Interviewer: The target is the DUF982 domain-containing protein from Mesorhizobium alhagi: MATLEDRPFDQGVCVHGLRAGDVCNISSAREAAEWLVYEWPAETKNSDKARDARQACLAALEGAGETEDARLAFRAAAKEAGIFIGDVDRVPARDMKRKR

The starting binder is a nanobody, numbered sequentially along its chain: EVQLVESGGGQVETGGSLRLSCQASGSTSSINYMAWFRQRPGKEREFVATIFFGTGFKTYGSSVKGRFTISRDNAKSTVYLQMNSLKPEDTAVYYCYAKQGLVESWGQGTQVTVSS

Computed backbone of the complex, before any changes:
């Protein structure tokens, strides 16, 4: 299988999880893609914006797209889905990072 | 599994336009996306534009966004790159690229030269 290097976002996108109280700072194209596949609200999972976000993240991971386009597409899909909380400036602290 | 043939390269003055074409042939039914890359003199090959065959989603490199447009022939596995407002910095060999699952295919490249 091809190995894909992650693509960190310059700004994180903070979103609600499916469980009440869950919050995650999505800080890379890989994390965004995983959230879009596994943690997305059913009502918007197949929307155009959700599909565009998945494709933008894939393109960025494969070097055939800009990482900022993936971030913006994820952010727009999160707003449509009602889970967007806010942007997070580039985070140097390890305890703000939840996963790659 | 696919063969890619670029055309439409050439020389143009600053501010001009060119349209590149890339025709895919062979086993084209499984193409996930096609893209354009370029290699400027003395630089590494860089991403220019991608179009996904499923939804038609498009993405662009930051240096060309707003000036270049990628598009696809609905009936054929042919992709175009419309390049407007060309600058000397756009001078490069432009390569067509196709992704089919794990399989990558590259064209031989076409030269674009933008004179001052």
């Amino acid at each position: 299988m091809a190995t894909l290097e992650d693509r960190p976002f310059d700004q994180g996108v903070c979103v609600h999880g499916l469980r009440a109280g869950d919050v995650c700072n999505i800080s890379s194209a890989r994390e965004a893609a995983e959230w879009l596949v596994y943690e997305w609200p059913a009502e918007t999972k197949n929307s155009d914006k959700a599909r565009d976000a998945r494709q933008a993240c894939l393109a960025a991971l494969e070097g055939a797209g800009e990482t900022e386009d993936a971030r913006l597409a994820f952010r727009a899909a999160a707003k449509e889905a009602g889970i967007f909380i806010g942007d997070v400036d580039r985070v140097p602290a390890r305890d703000m990072k939840r996963k790659r | 599994e696919v063969q890619l043939v670029e055309s439409g390269g050439g020389q143009v003055e600053t501010g001009g336009s060119l349209r590149l074409s890339c025709q895919a042939s062979g086993s084209t039914s499984s193409i996930n996306y096609m893209a354009w890359f370029r290699q400027r003199p003395g630089k590494e090959r860089e991403f220019v534009a991608t179009i996904f065959f499923g939804t038609g989603f498009k993405t662009y490199g930051s240096s060309v966004k707003g000036r270049f447009t990628i598009s696809r022939d609905n009936a054929k596995s042919t992709v175009y790159l419309q390049m407007n407002s060309l600058k000397p910095e756009d001078t490069a060999v432009y390569y067509c690229y196709a992704k089919q699952g794990l399989v990558e295919s590259w064209g031989q490249g076409t030269q674009v030269t933008v004179s001052s």

All structures and outcomes here come from computation, not from experiment.

The first round is G54H, in the binder's CDR2, where the glycine has no steady contact with the target. What happens?

Designer: The predicted effect is negative, and the variant has no reliable pose. Contacts don't explain this, so the starting design remains the incumbent without a clear lesson.

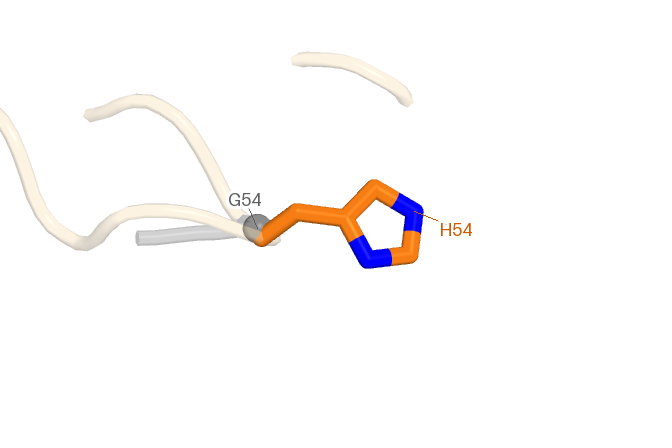
G54H is shown with no target residue close enough to draw; in close-ups, old side chains are gray, new ones orange and target residues blue. In every panel, a dashed line is a polar contact in that particular model; the text follows the consensus of the predictions, so the two can differ.

Interviewer: Next is K99Y in CDR3. The lysine only grazes the target's Glu62.

Designer: The variant is far less likely to bind, by the model, and cannot be placed with confidence. A positive charge near that glutamate may matter even without close contact.

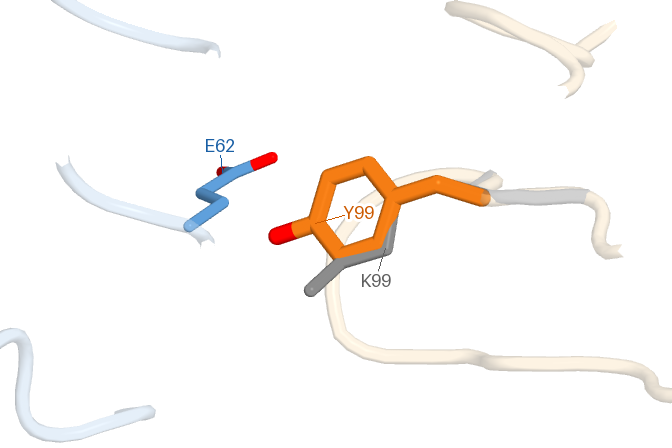
K99Y is shown with the target's Glu62.

Interviewer: What about Y33N in CDR1? The tyrosine hydrogen-bonds to the target's Glu62 and rests against Ala64.

Designer: The predicted effect is strongly negative, with no dependable pose. Asparagine can form hydrogen bonds, but it is probably too short to reach the glutamate while covering the alanine.

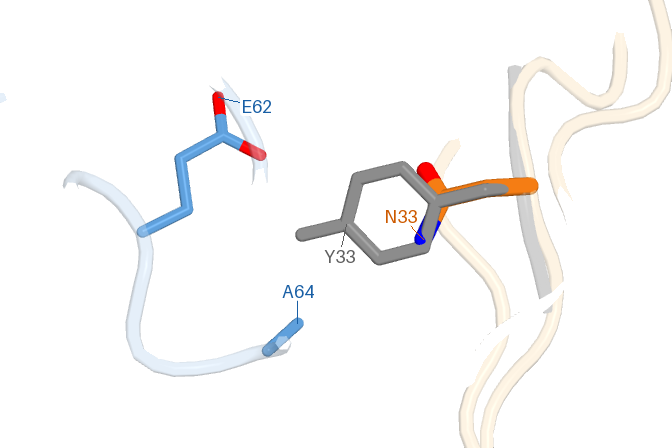
Y33N appears beside the target's Glu62 and Ala64.

Interviewer: F57Q replaces a CDR2 phenylalanine that lies against Asp52 and Ala56 on a target helix.

Designer: By the model, binding becomes much less likely, and no convincing pose emerges. I infer that this position needs a nonpolar side chain, since a polar amide is costly to bury without hydrogen-bond partners.

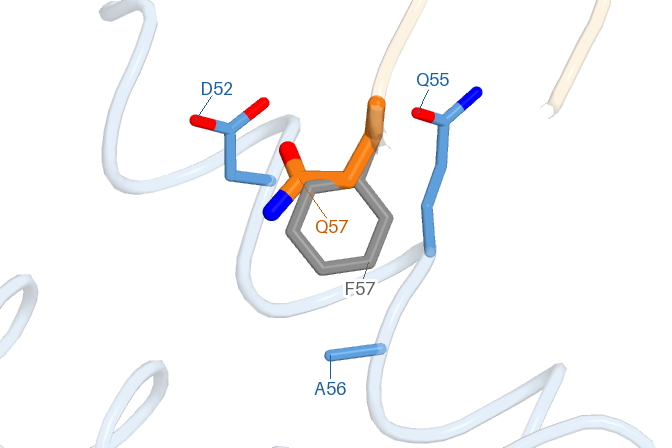
F57Q is drawn with the target's Asp52, Gln55 and Ala56.

Interviewer: And T55L, also in CDR2? The threonine touches the target's Arg51 and hydrogen-bonds to Gln55.

Designer: It has a large negative predicted effect and leaves the pose uncertain. Leucine removes the hydroxyl and adds greasy bulk, which probably suits this polar stretch of helix poorly. The starting design is still the incumbent.

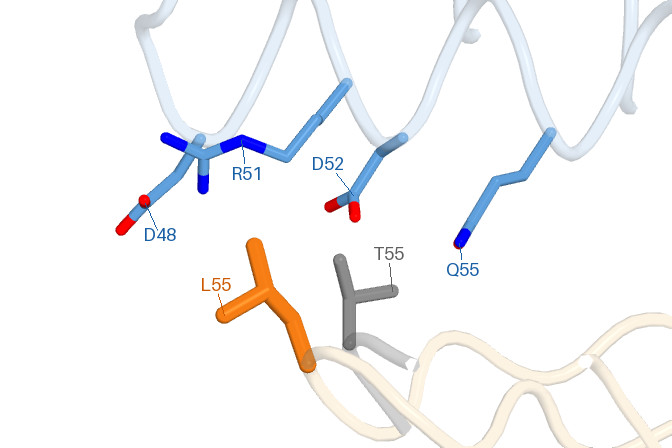
T55L is shown among the target's Asp48, Arg51, Asp52 and Gln55.

Interviewer: F57M returns to the binder phenylalanine that contacts the target's Asp52 and Ala56. How does it fare?

Designer: This design is far more likely to bind, by the model, and becomes the incumbent. Met57 lies against the target's Ala73 instead. Elsewhere, the binder's Asn32 gains contact with the target's Gln55, Tyr33 with Ala59, and Phe52 with Ala56, while the binder's Lys65 loses its salt bridge to Asp69. A flexible, nonpolar side chain seems to let the binder settle differently against the helix. Glutamine is flexible too, so methionine's hydrophobicity is probably part of the benefit.

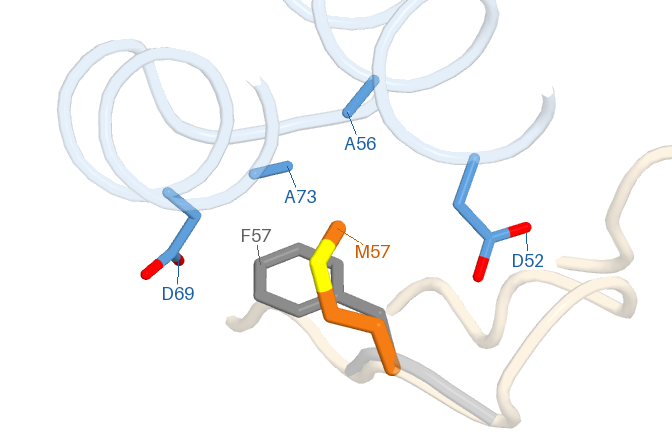
F57M is shown with the target's Asp52, Ala56, Asp69 and Ala73.

Interviewer: The next round pairs Y33F with F52R. In the incumbent, Tyr33 covers the target's Ala59 and Ala64, and CDR2's Phe52 covers Gln55, Ala56 and Ala59.

Designer: Together their predicted effect is sharply negative, and no trustworthy pose remains. Arginine would put a charge over an alanine patch, and phenylalanine lacks tyrosine's hydroxyl. Either could be responsible.

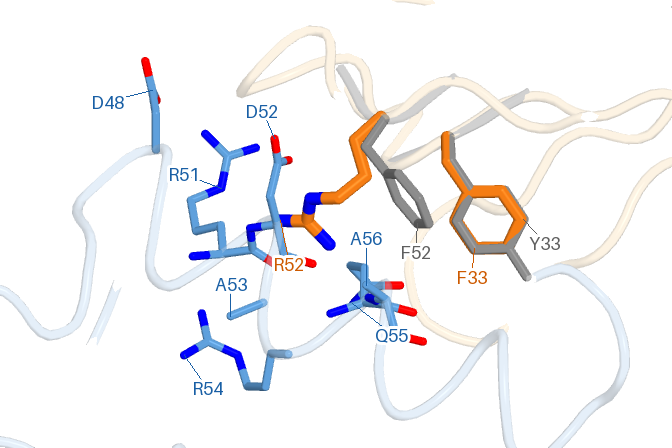
A close-up of the Y33F and F52R variant includes the target's Asp52, Gln55 and Ala56.

Interviewer: Then come N32H and T50W. Asn32, in CDR1, touches the target's Gln55, and Thr50, in CDR2, hydrogen-bonds to the backbone of Ala64.

Designer: The pair makes binding much less likely, by the model, and the binder's placement is unresolved. Tryptophan may crowd the target's loop where threonine fits closely, though the histidine could also contribute.

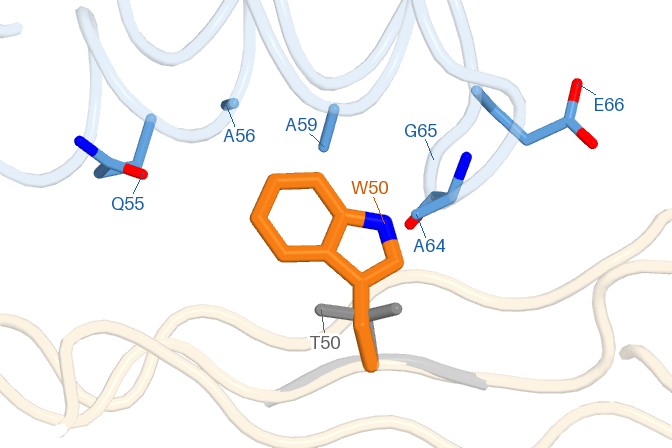
T50W is drawn with target residues including Ala59, Ala64, Gly65 and Glu66.

Interviewer: G54H comes up again, now alongside Met57. In this incumbent, the glycine's backbone hydrogen-bonds to the target's Asp52.

Designer: The predicted effect is positive, and the incumbent now carries both mutations. His54 keeps the backbone bond and adds side-chain contact with the target's Asp48, Arg51 and Asp52. The same mutation was unfavorable in the starting design, so F57M has apparently brought this position to where a polar ring can lie against the helix. A mutation's value can depend on the rest of the binder.

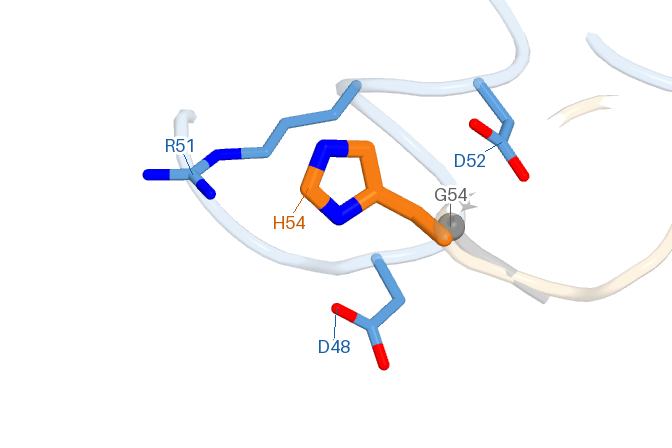
G54H is shown with the target's Asp48, Arg51 and Asp52.

Interviewer: What about H54R with K99T? His54 has the contacts you just described, and Lys99 now forms a salt bridge with the target's Glu62.

Designer: This variant is far less likely to bind, by the model, and has no credible pose. Threonine cannot make that salt bridge, which echoes K99Y. Arginine might suit the target's aspartates but could repel its Arg51. The two effects cannot be separated.

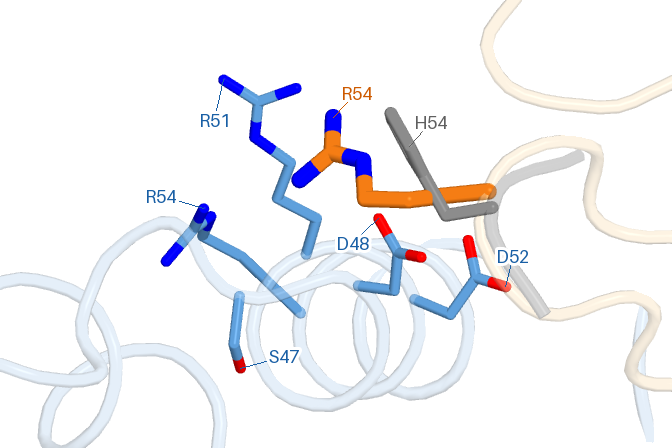
H54R appears with target residues including Asp48, Arg51 and Asp52.

Interviewer: Next are F52R and F53L in CDR2. Phe52 now spans the target's Asp52, Gln55, Ala56 and Ala59, while Phe53 just brushes Asp52.

Designer: The predicted effect is heavily negative, again without a reliable pose. Both variants carrying Arg52 fare badly, which casts suspicion on replacing the nonpolar ring with a charge, but neither isolates that mutation.

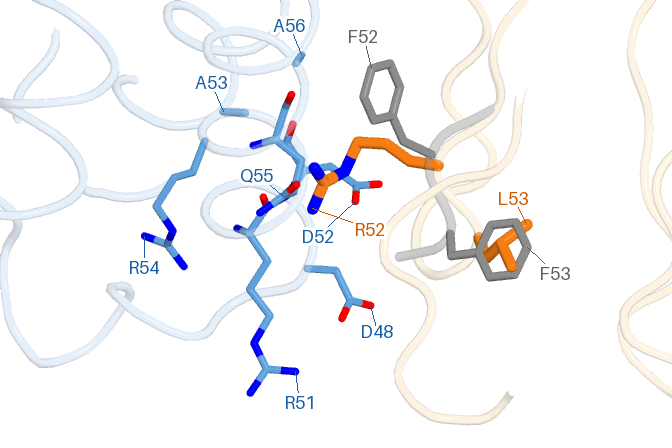
A close-up of the F52R and F53L variant includes the target's Asp52, Gln55 and Ala56.

Interviewer: T50Y comes alone, replacing the binder threonine that bonds to the target's Ala64 backbone.

Designer: By the model, it is much less likely to bind, and the complex is poorly defined. Tyrosine has a hydroxyl, but at the far end of a ring, probably too far out to make the same bond. As with tryptophan, there may be too little room.

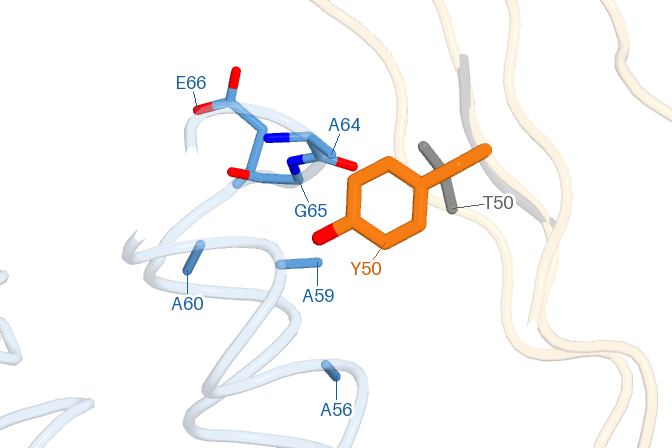
T50Y is shown with target residues including Ala59, Ala60, Ala64 and Gly65.

Interviewer: F52Y adds a hydroxyl to the binder ring that covers the target's helix from Asp52 to Ala59.

Designer: That small addition has a large negative predicted effect, and the pose becomes uncertain. The ring may sit so snugly that a hydroxyl either clashes or is buried without a partner.

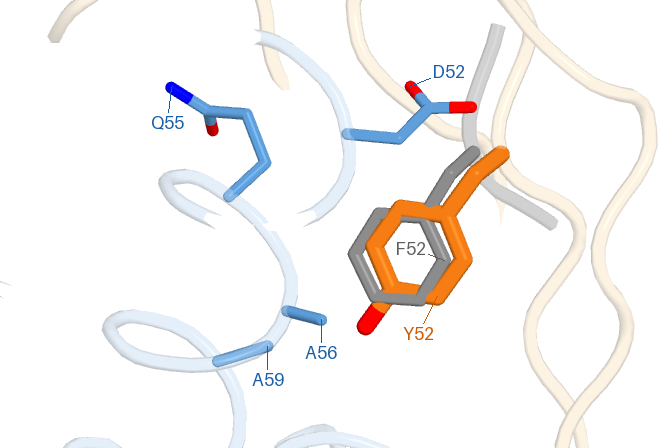
F52Y is drawn with the target's Asp52, Gln55, Ala56 and Ala59.

Interviewer: And F52W, replacing the same phenylalanine over the same stretch of helix?

Designer: Binding is far less likely, by the model, with no convincing placement. Aromatic character is evidently not enough. Every replacement tried here is longer or bulkier and brings a polar group, so the site seems to want phenylalanine's size and nonpolar surface.

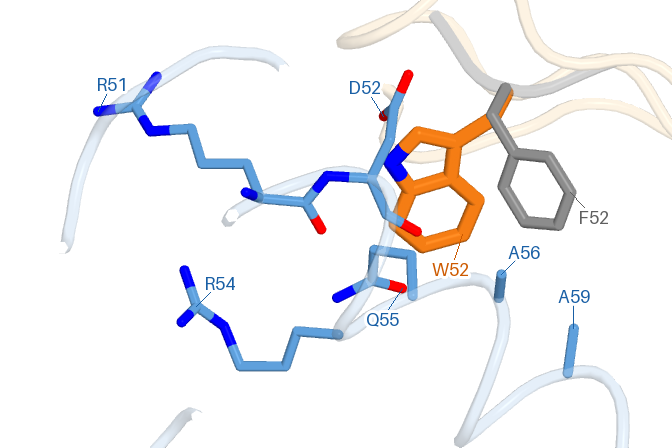
F52W appears with target residues including Asp52, Gln55, Ala56 and Ala59.

Interviewer: T50S removes a methyl group from the binder threonine that hydrogen-bonds to the target's Ala64 backbone.

Designer: The predicted effect is strongly negative, and no dependable pose is found. Serine keeps the hydroxyl, so the hydrogen bond alone doesn't explain it. Threonine's methyl may fill a small space or hold the hydroxyl in position. Both smaller and larger side chains fare poorly here.

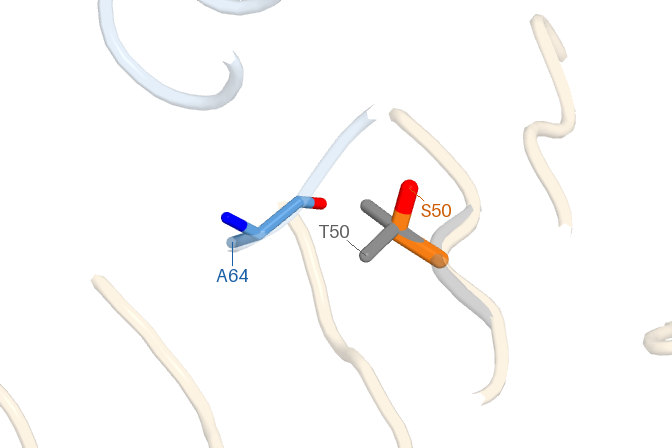
T50S is shown beside the target's Ala64.

Interviewer: What does Y33W do? The incumbent's tyrosine lies against the target's Ala59 and Ala64.

Designer: It makes the design much less likely to bind, by the model. Trp33 still covers both alanines, and also touches and hydrogen-bonds to the target's Gln55. Meanwhile, the binder's Thr55 loses contact with the target's Lys49. These changes don't readily explain so large a drop, though the bigger ring may nudge CDR2 out of place. The incumbent keeps Tyr33.

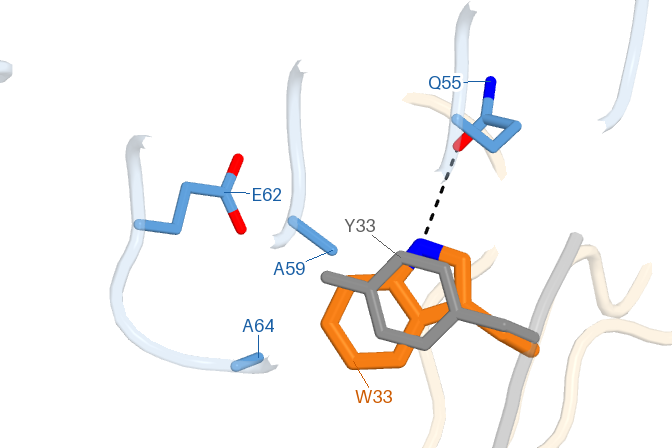
Y33W is drawn with the target's Gln55, Ala59, Glu62 and Ala64.

Interviewer: Now N32D comes with K58T. Asn32 touches the target's Gln55, and Lys58, in CDR2, makes only glancing contact with Asp69.

Designer: The predicted effect is positive, and both mutations join the incumbent. Asp32 still touches Gln55, Thr58 still only skims Asp69, and the binder's framework residue Phe47 gains contact with the target's Gly63. That hints at a subtle adjustment in fit, but the contacts offer little explanation, and neither mutation can take the credit alone.

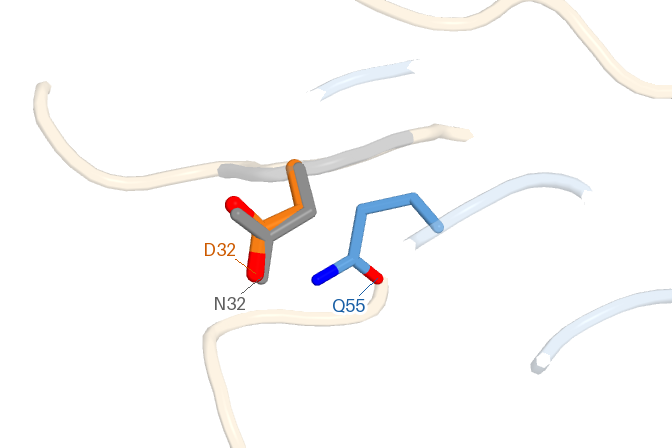
N32D is shown with the target's Gln55.

Interviewer: Which design is best overall?

Designer: The one carrying N32D, G54H, F57M and K58T. It has a confidently predicted interface and is far more likely to bind than the starting design, by the model. Its sequence is: EVQLVESGGGQVETGGSLRLSCQASGSTSSIDYMAWFRQRPGKEREFVATIFFHTGMTTYGSSVKGRFTISRDNAKSTVYLQMNSLKPEDTAVYYCYAKQGLVESWGQGTQVTVSS

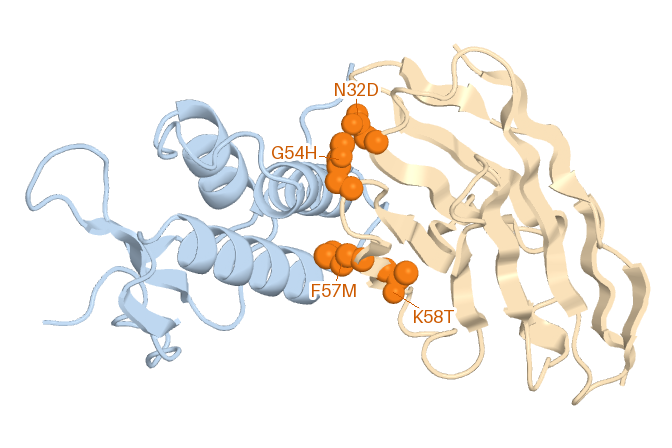
The whole final complex shows the target in pale blue, the binder in pale orange and the side chains that differ from the start as orange spheres.

Interviewer: So what does this target want from a binder?

Designer: The predictions favor closely fitted rings over its alanines, with polar groups around them. The binder's Phe52 covers the helix at Ala56 and Ala59, while Tyr33 spans Ala59 and Ala64 and hydrogen-bonds to Glu62. At the target's loop, binder position 50 favors threonine, small and branched, bonding to the Ala64 backbone. Framework residues Phe37 and Phe47 also rest on that loop, though neither is varied.

At the charged end of the helix, the predictions favor polar side chains. The binder's His54 lies against Asp48, Arg51 and Asp52, provided Met57 is present, and its Thr55 hydrogen-bonds to Asp52. Binder position 57 favors flexible, nonpolar methionine, reaching the target's Asp69 and Ala73, while the neighboring Thr59 hydrogen-bonds to Asp69 and the Glu66 backbone. The binder's Lys99 supplies a positive partner for the target's Glu62.

The predictions argue against resizing the binder's side chains at 33, 50 and 52, placing leucine at 55 or glutamine at 57, and removing the charge at 99. Even a hydroxyl added to Phe52 or a methyl taken from Thr50 carries a large predicted cost.